# Fitting an antibody Fv to the loops of a Bacteroides sialidase family protein

A protein surface made mostly of loops poses an awkward chemical problem. Prolines and other nonpolar groups sit among charged side chains and exposed backbone, so a binder has to cover the greasy parts without leaving polar groups buried and unpaired. Here that surface belongs to a Bacteroides sialidase family protein, possibly a single domain of it, and the binder is an antibody Fv. All structures and binding effects below are predicted by computation, and none is measured in a laboratory.

Target sequence: RQGGINVDDQEAGEAIQGEGAQPILAIQPSILKHKDGRLQVLCRTRNAKIATSWSSDNGETWSKVTLSNVPNNNSGTDAVTMSDGRHILIYNHFSTLPGTPKGPRTPLCIAISEDGINWKPILTLEDSPISQYSYPSIIQGKDGKLHAIYTWRRQRIKYTEIDLSKFK

Starting Fv: VH: EVQLQQSGPELVKPGASVKMSCKASGYTSTDFSFNWVKQSHGKSLEWIGRIGLKDGFTFYNQKFKGKATLTVDKSSRTAHMELRSLTSADSALYFCVRLSLDGVILEEYWGQGTTVTVSS VL: DILLTQSPAILSVSPGERVSFSCRASQSVFKFLHWYQQRTNGSPRLVIKYADQLESGIPSRFSGSGSGTDFTLSINSVESEDIADYYCQQWVIVPLTFGGGTKLEIK

A model of the two together, with the target as the first chain:
């Protein structure tokens, strides 16, 4: 196929095992680069889990979109591959959509993975059940630390630094 | 004031199907979902699934896939649940429920329940 | 699926006594743990939301505590109208799950 991911072209019924054969409604991709040269995309969904797809040809073709093990309630996420090859995801650890276009944007968490498949939550940045922590962005700086920003309670942009050397 | 009115009790034979309804009133938005909860004789509560009123999008608890089918009629604001291939294990009280905006089920958003009795 | 384990199955106390209900989650639900009361022939009624917030219209003798995986509902002076089944519930991770319930009896 073309060098891109066509979310409208996916055979959602076969790819969404156990979710009643609903199509995967995936948007807002983040790209991870793996040690073996593959690219991986992670997308927010309305399907309770972050969606993923892989490319072995530098983005020319992509695998069928599938759901990961990471919860998602159609909230924005971001991901980065660190210089040491580990992958970091910032997201809201919440899978429930209460039937409105906006669900809870809390808690805000960091997960880590070595393979892009098995994700482990390692840090909670915000956990108030009555507040919103949205639109995260994360990078690894030249200092080796992670730098994250997000909309804090719809009041301001909050910045935080994360030193993963303290999380072993 | 939001109300969920459920259809009356059902007495059915094993192997048959039953279809029950839940009508929302006192609510003007279509941006909500109907959730269904089974309460067995031992009083355990199990979430069956949800269906969005506006888009018909369904989520099923995997335990109830193949057993339950959720549909919605947007014009009448009425949700339906069909249970098929009934056995005595399906005899239960079935609630229709709406969540609050922050994901908490409030008492004012529970239907009164529909009793299904599967007699051999 | 997040398993919610309630203990004990039955609490039998005298009027005026303090009682505590336990709920343990198989993985963290943060503070997204809710407590429901269900009287005979009634629908469940929310008592405590978000682990420790008293729902409007619920008597102040009810309180909740906990975070993560271990949660407690307490009634500091039990009254006869408190006879009911009590359930903990989470819906942070689908599927929505309830605990198995604890029955409160008054001697």
């Amino acid at each position: 196929r073309q060098g891109g991911i066509n979310v409208d072209d996916q055979e959602a019924g076969e790819a969404i095992q156990g979710e009643g054969a609903q199509p995967i409604l995936a948007i807002q991709p983040s790209i991870l680069k793996h040690k073996d040269g593959r690219l991986q995309v992670l997308c927010r969904t309305r399907n309770a889990k972050i969606a993923t797809s892989w490319s072995s040809d530098n983005g020319e073709t992509w695998s069928k979109v599938t759901l990961s093990n990471v919860p998602n309630n159609n909230s924005g996420t971001d991901a980065v591959t660190m210089s040491d090859g580990r992958h970091i995801l910032i997201y809201n650890h919440f899978s429930t959509l209460p039937g409105t276009p906006k669900g809870p944007r809390t808690p805000l968490c960091i997960a880590i993975s070595e393979d892009g498949i098995n994700w482990k939550p390692i840090l909670t940045l915000e956990d108030s059940p009555i507040s919103q922590y949205s639109y995260p962005s994360i990078i690894q700086g030249k200092d080796g630390k992670l730098h994250a920003i997000y909309t804090w309670r719809r009041q301001r942009i909050k910045y935080t630094e994360i030193d993963l050397s303290k999380f072993k | 004031e939001v109300q969920l009115q459920q259809s009356g009790p059902e007495l059915v034979k094993p192997g048959a199907s039953v279809k029950m309804s839940c009508k929302a009133s006192g609510y003007t938005s279509t941006d909500f979902s109907f959730n269904w909860v089974k309460q067995s004789h031992g009083k355990s509560l199990e979430w069956i699934g949800r269906i969005g009123l506006k888009d018909g999008f369904t989520f099923y608890n995997q335990k109830f896939k193949g057993k339950a089918t959720l549909t919605v009629d947007k014009s009448s604001r009425t949700a339906h649940m069909e249970l098929r291939s009934l056995t005595s294990a399906d005899s239960a009280l079935y609630f229709c429920v709406r969540l609050s905006l922050d994901g908490v089920i409030l008492e004012e958003y529970w239907g009164q329940g529909t009793t299904v009795t599967v007699s051999s | 699926d997040i398993l919610l384990t309630q203990s004990p199955a039955i609490l039998s106390v005298s009027p005026g006594e303090r009682v505590s209900f336990s709920c343990r989650a198989s993985q963290s639900v943060f503070k997204f743990l809710h407590w429901y009361q269900q009287r005979t022939n009634g629908s469940p009624r929310l008592v405590i939301k978000y682990a420790d917030q008293l729902e409007s219209g619920i008597p102040s003798r009810f309180s909740g505590s906990g975070s993560g995986t271990d949660f407690t509902l307490s009634i500091n002076s039990v009254e006869s109208e408190d006879i009911a089944d009590y359930y903990c519930q989470q819906w942070v991770i689908v599927p929505l799950t309830f605990g198995g319930g604890t029955k409160l009896e008054i001697k």

Numbering runs sequentially along each chain, with no antibody scheme applied. Binder residues are labelled heavy-chain or light-chain, and each variant is built on and compared with the incumbent, the best design so far.

In the starting model, light-chain CDR-L3 lies along target F94, S95 and T96, while the aromatic rings of CDR-L1 cover a neighbouring patch around target P107. On the heavy-chain side, CDR-H2 reaches target Q22, R46 and A48.

## Variant 1

Owing to heavy-chain D31P and L99F with light-chain F30L, the complex is predicted to weaken sharply. No reliable pose emerges. The two heavy-chain positions only graze target P98 to P101 in the incumbent, whereas light-chain F30 rests on target P107, C109 and T124. Leucine may cover that patch less well than a flat ring, though the new proline could also distort CDR-H1.

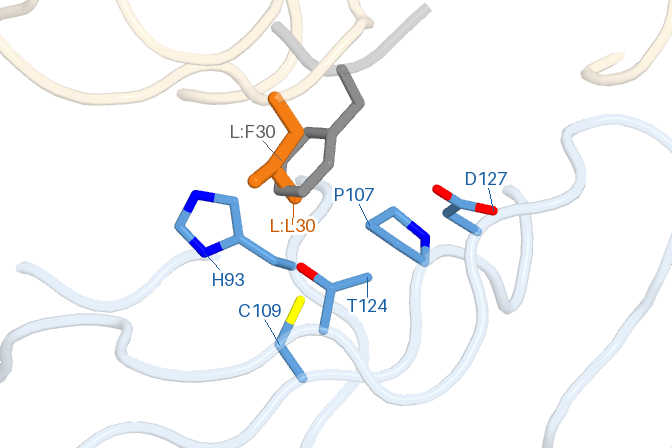
Light-chain F30L near target P107, C109 and T124, with the old side chain in gray, the new one in orange and target residues in blue. Each close-up shows one of several predicted models, with close polar atoms joined by dashes; the text counts only contacts that most of the models share.

## Variant 2

For heavy-chain S33G with light-chain V94Y, predicted affinity falls far below the incumbent's. The model cannot place this variant with confidence. Heavy-chain S33 has only marginal contact, but light-chain V94 sits against target S95 and T96 and hydrogen-bonds to S95 through its backbone. A tyrosine may be too bulky there, although it is not tested alone.

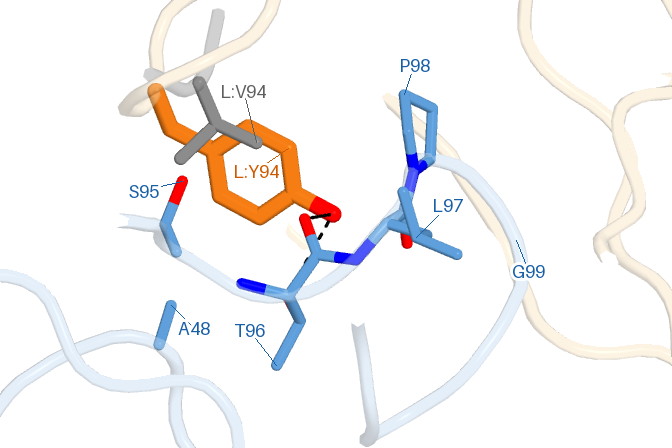
Light-chain V94Y beside target S95, T96 and L97.

## Variant 3

Once heavy-chain F59Y and D102G and light-chain F32L are made, the modelled interaction is badly undermined. There is no trustworthy pose to inspect. In the incumbent, heavy-chain D102 has no steady contact, heavy-chain F59 leans on target A48, and light-chain F32 spans target F94, T106, P107 and P129. Aromatic faces stack well against prolines, so losing that ring is a plausible cause, as is adding a hydroxyl near the alanine.

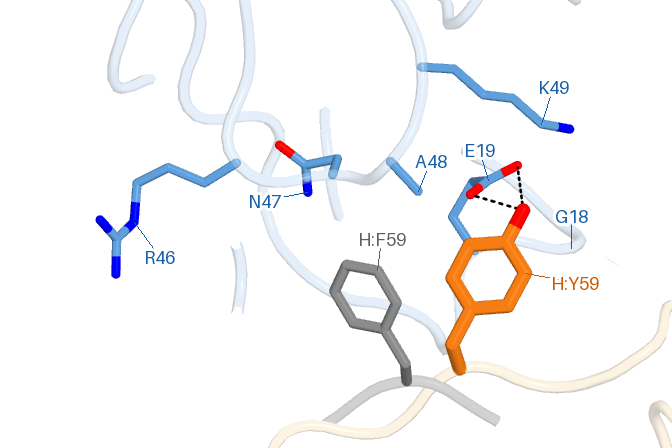
Heavy-chain F59Y near target R46, N47 and A48.

## Variant 4

Provided heavy-chain L99Y and light-chain V92T are present, the binder's predicted hold stays about the same. The tyrosine brushes target P98 just as the leucine does. Threonine, close to valine in shape, keeps the contact with target F94 and the backbone hydrogen bonding to S95, and extends that bonding to T96. The extra bonds bring no evident net gain, and the incumbent stays.

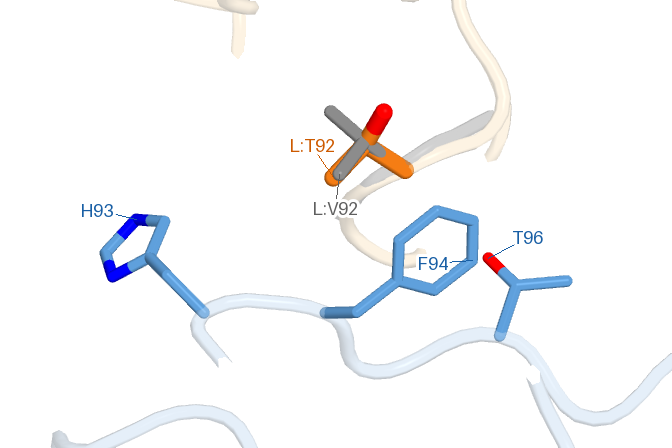
Light-chain V92T beside target H93, F94 and T96.

## Variant 5

With heavy-chain F59Y and L101F plus light-chain F30G, the binder is expected to bind much less readily. Its placement is too uncertain to read. Glycine strips away the light-chain ring covering target P107, C109 and T124, and also makes CDR-L1 more flexible. Heavy-chain L101 only skims target P98 beforehand, while F59Y again alters the contact with target A48, so the cause remains open.

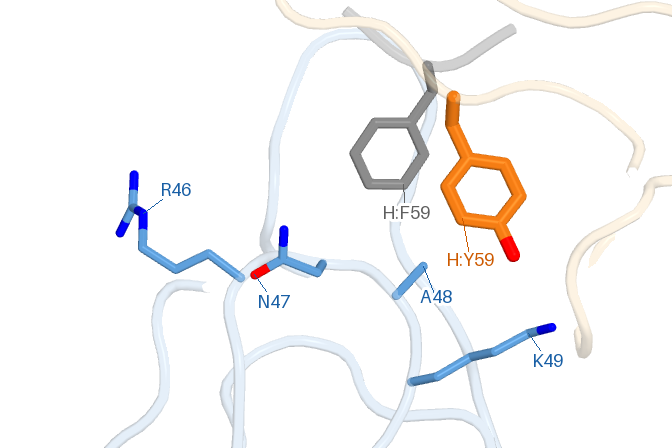
Heavy-chain F59Y with target R46, N47, A48 and K49.

## Variant 6

Owing to heavy-chain F57M and S100V, the modelled complex becomes far weaker. Heavy-chain F57 lies against target Q22 and R46, whereas methionine only grazes Q22. The valine gives up the serine's faint contact with target P98, and light-chain V94 comes off target T96. A rigid ring probably suits the flat amide and guanidinium groups of glutamine and arginine better than a flexible chain does.

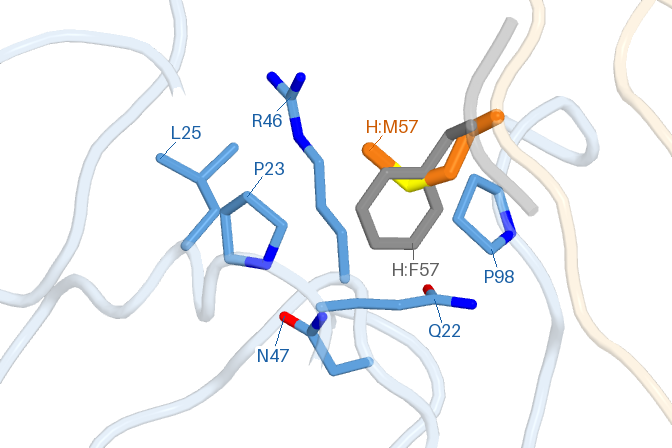
Heavy-chain F57M near target Q22, L25 and R46.

## Variant 7

Heavy-chain D31E and F57L with light-chain W91P give a decline in predicted affinity. The leucine loses target R46 and only skims Q22 and G99, and the glutamate just reaches target P101. The proline trades the tryptophan's contacts with target T96 for one with F94.

The whole pose moves. The heavy chain gains contacts with target L97 and P98, but light-chain F32 leaves target P107 and light-chain V94 leaves target T96. With everything shifting, no single substitution can be blamed.

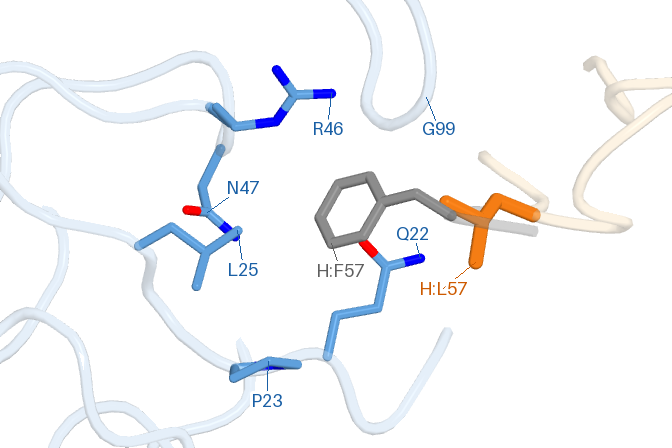
Heavy-chain F57L near target Q22, R46 and G99.

## Variant 8

Once heavy-chain F59Y and light-chain V92E and V94I are in, the predicted interaction is severely undermined. No dependable pose results. Both valines belong to the stretch whose backbone bonds to target S95, and glutamate would put a charge against the ring of target F94. Every variant carrying heavy-chain F59Y so far has fared badly, but always alongside other plausible culprits.

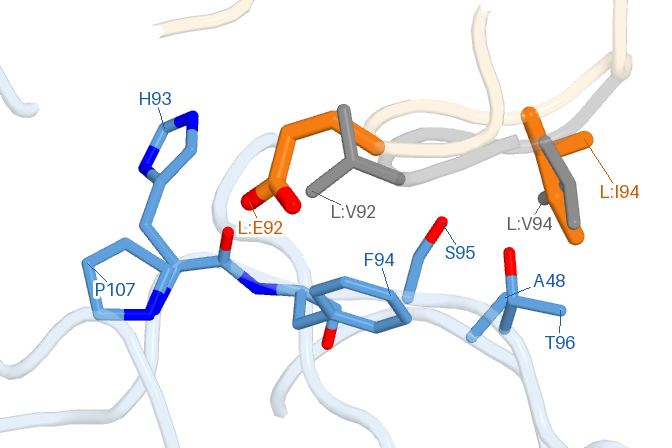
Light-chain V92E and V94I, overlaid on the incumbent's pose, near target F94, S95 and T96.

## Variant 9

With light-chain I93E as the only substitution, the binder's hold is predicted to loosen greatly. Glutamate keeps the isoleucine's contact with target P71 and adds a hydrogen bond to target H93. Its CDR-L3 neighbours pick up target H93 and L97, but heavy-chain F59 loses target A48 and light-chain V94 loses target T96. The new bond probably cannot repay those losses and the cost of pulling a carboxylate out of water.

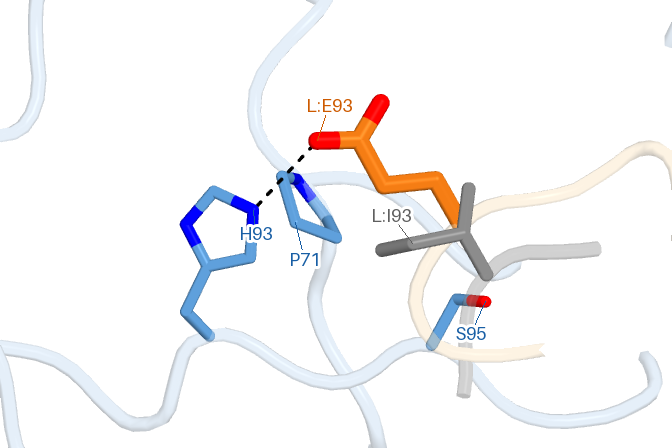
Light-chain I93E with target P71, H93 and S95.

## Variant 10

Carrying heavy-chain S33G and L101F with light-chain W91P, the binder is predicted to bind more readily. Heavy-chain F101 now presses on target T96, where the leucine only brushed P98. Light-chain P91 keeps the backbone hydrogen bond to target T96 but gives up the tryptophan's packing, so one ring may be taking over from another. Heavy-chain G33 stays marginal, near target G99.

Each of these substitutions has already appeared in a poorer variant, which shows how much the combination matters. This becomes the incumbent, with all three carried forward.

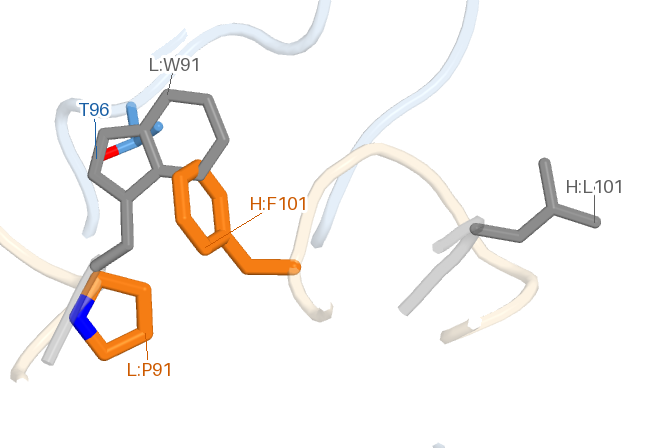
Heavy-chain L101F and light-chain W91P around target T96, with the earlier binder overlaid on the variant's pose.

## Variant 11

Owing to heavy-chain F57L and light-chain F32N, the complex is expected to weaken drastically. The model finds no convincing arrangement. Two rings go at once: heavy-chain F57, now lying on target L25 and R46, and light-chain F32, on target F94, T106, P107 and P129. A small polar asparagine looks a poor match for that largely nonpolar patch, though either loss could matter.

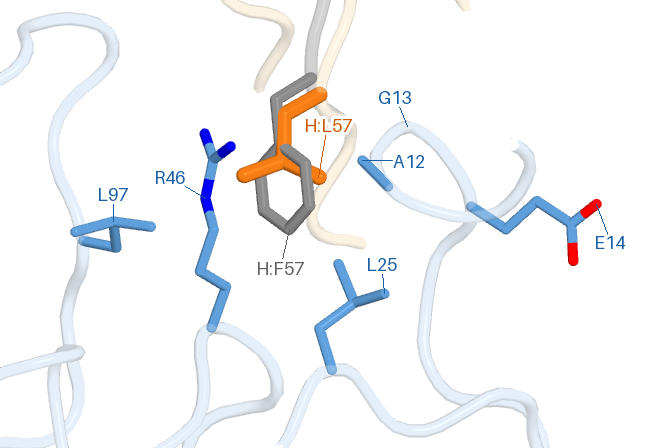
Heavy-chain F57L, overlaid on the incumbent's pose, near target L25, R46 and L97.

## Variant 12

For heavy-chain F59A alone, predicted affinity drops steeply. The phenylalanine rests on target N47 and A48, and alanine makes no lasting contact. The pose shifts, bringing heavy-chain L99 onto target P98 but taking heavy-chain D31 off target T100 and breaking backbone hydrogen bonds from light-chain P91 and V92 to target T96. The ring therefore seems to brace the whole Fv, beyond covering its own small patch.

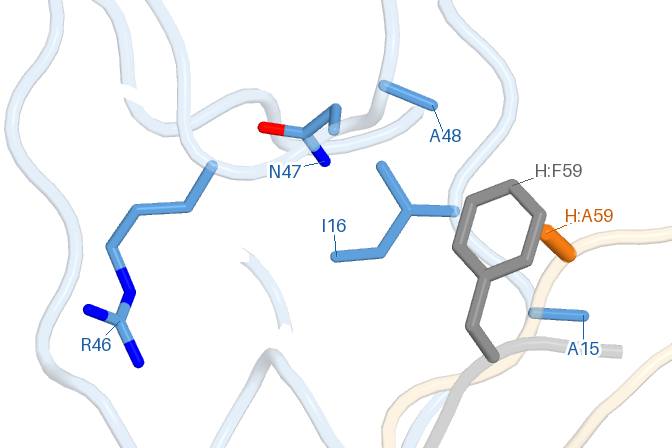
Heavy-chain F59A beside target R46, N47 and A48.

## Variant 13

Once heavy-chain D31K and F101L are made, the modelled interaction is weakened. Lysine only skims target G99 and T100, where aspartate sits against T100, and the restored leucine loses the ring's contact with target T96. Light-chain Y50 also leaves target I130, and light-chain V92 drops a hydrogen bond to target T96. This fits a useful role for an aromatic at heavy-chain 101, but the charge reversal confounds it.

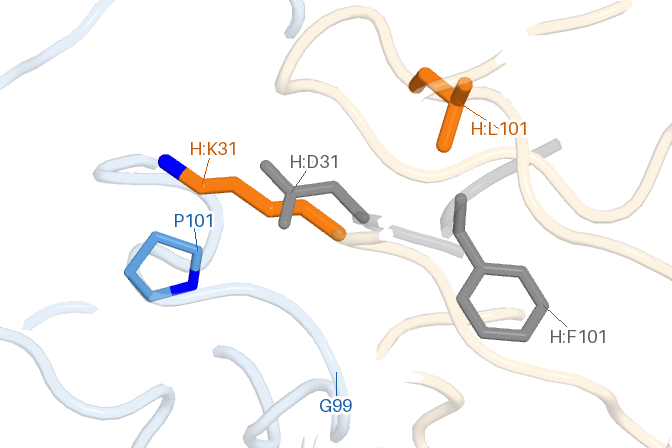
Heavy-chain F101L and D31K near target G99 and P101, with the earlier binder overlaid on the variant's pose.

## Variant 14

Provided heavy-chain D31E is present, the predicted hold tightens. Glutamate keeps the negative charge on a longer side chain, yet touches target T100 less than aspartate does, so the contacts do not explain the gain. As the only change it earns the credit, and it joins the incumbent.

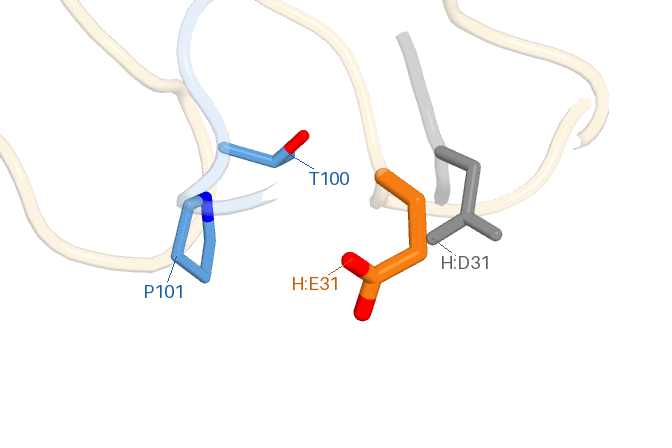
Heavy-chain D31E beside target T100 and P101.

## Variant 15

With heavy-chain F101W and light-chain V92L, the binder is expected to bind more readily. In the current incumbent, heavy-chain F101 lies on target P98, K102, G103 and P104; tryptophan keeps all but P98. Light-chain L92 adds target H93 to its contact with F94 and retains backbone-to-backbone bonding with S95 and T96, although another hydrogen bond to S95 goes. Heavy-chain R50 also gains a bond to the backbone of target R46.

Larger nonpolar side chains may fill these spots better, but their contributions cannot be separated. Both are carried forward.

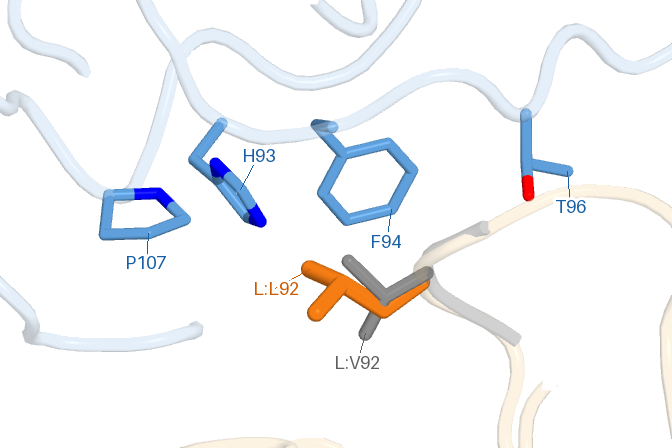
Light-chain V92L against target H93, F94 and T96.

## Variant 16

Owing to heavy-chain F59D and light-chain F32S and L92Y, the predicted complex weakens severely. No credible pose remains. Aspartate replaces the ring on target N47 and A48, serine replaces the ring on the proline-rich patch, and tyrosine may crowd target H93 and F94. Any of these could account for the loss.

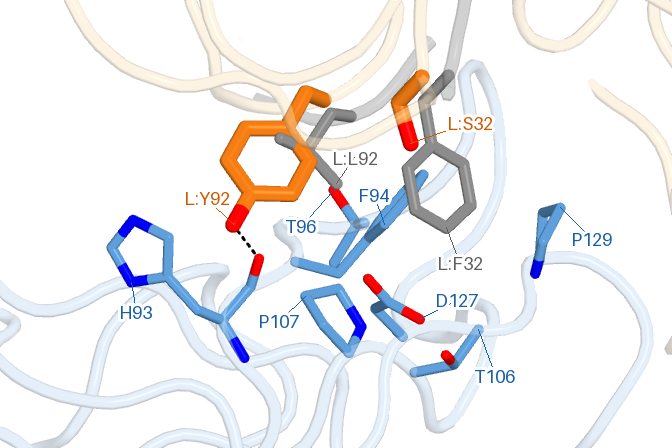
Light-chain L92Y and F32S near target H93, F94, P107 and P129.

## Variant 17

Heavy-chain G52S and D55W with light-chain L96V bring a large decline in predicted affinity. Heavy-chain D55 forms a salt bridge with target R46, which tryptophan only grazes. Heavy-chain R50 loses its bond to that arginine's backbone, and heavy-chain F57 comes off both target Q22 and R46. Meanwhile, the serine loses glycine's faint contact with target G99, and the shorter valine leaves target T96, just brushing P98. Disruption around target R46 looks the likeliest cause, though it is not isolated.

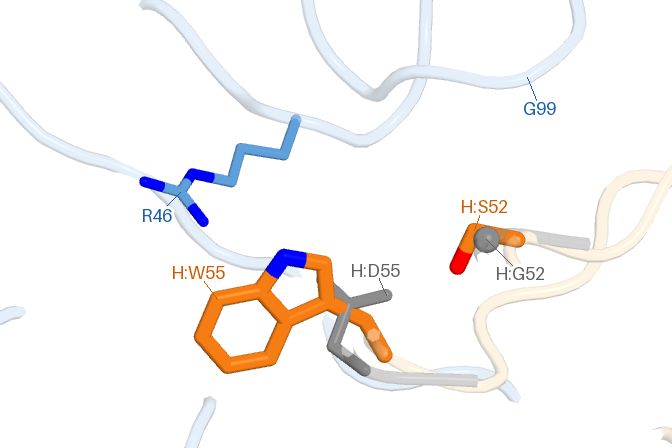
Heavy-chain D55W and G52S near target R46 and G99.

## The resulting design and what the target wants

The best design overall is variant 15, which differs from the start by heavy-chain D31E, S33G and L101W and light-chain W91P and V92L. Its interface is modelled with confidence, and it is predicted to bind far better than the starting Fv.

Final Fv: VH: EVQLQQSGPELVKPGASVKMSCKASGYTSTEFGFNWVKQSHGKSLEWIGRIGLKDGFTFYNQKFKGKATLTVDKSSRTAHMELRSLTSADSALYFCVRLSWDGVILEEYWGQGTTVTVSS VL: DILLTQSPAILSVSPGERVSFSCRASQSVFKFLHWYQQRTNGSPRLVIKYADQLESGIPSRFSGSGSGTDFTLSINSVESEDIADYYCQQPLIVPLTFGGGTKLEIK

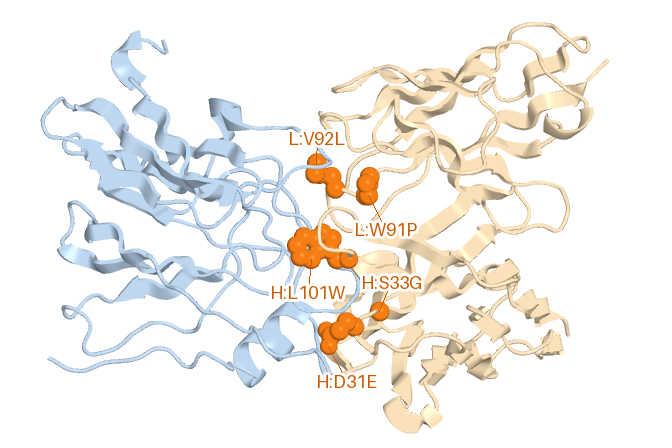
The whole final complex, with the target in pale blue, the binder in pale orange and side chains that differ from the start as orange spheres.

Along target H93 to T96, the predictions favor a CDR-L3 that pairs backbone with backbone and presents moderate-sized nonpolar side chains, here light-chain P91, L92, I93, V94 and L96. Next to it, they favor aromatic rings at light-chain 30 and 32 over target P107 and its neighbours, although those positions are only changed in combination.

Around target R46, the favored arrangement has heavy-chain D55 supplying the countercharge, R50 bonding to the backbone and F57 providing a flat face, with heavy-chain F59 bracing against target N47 and A48. A large aromatic at heavy-chain 101 appears to suit target K102 to P104. At heavy-chain 31, glutamate is preferred to aspartate in the later designs, for reasons the contacts leave unclear.

The clearest things to avoid, each predicted from a single substitution, are cutting heavy-chain F59 down to alanine and putting glutamate at light-chain 93. More tentatively, the predictions argue against removing the other interface rings, giving up the salt bridge to target R46, or placing tyrosine at light-chain 92 or 94.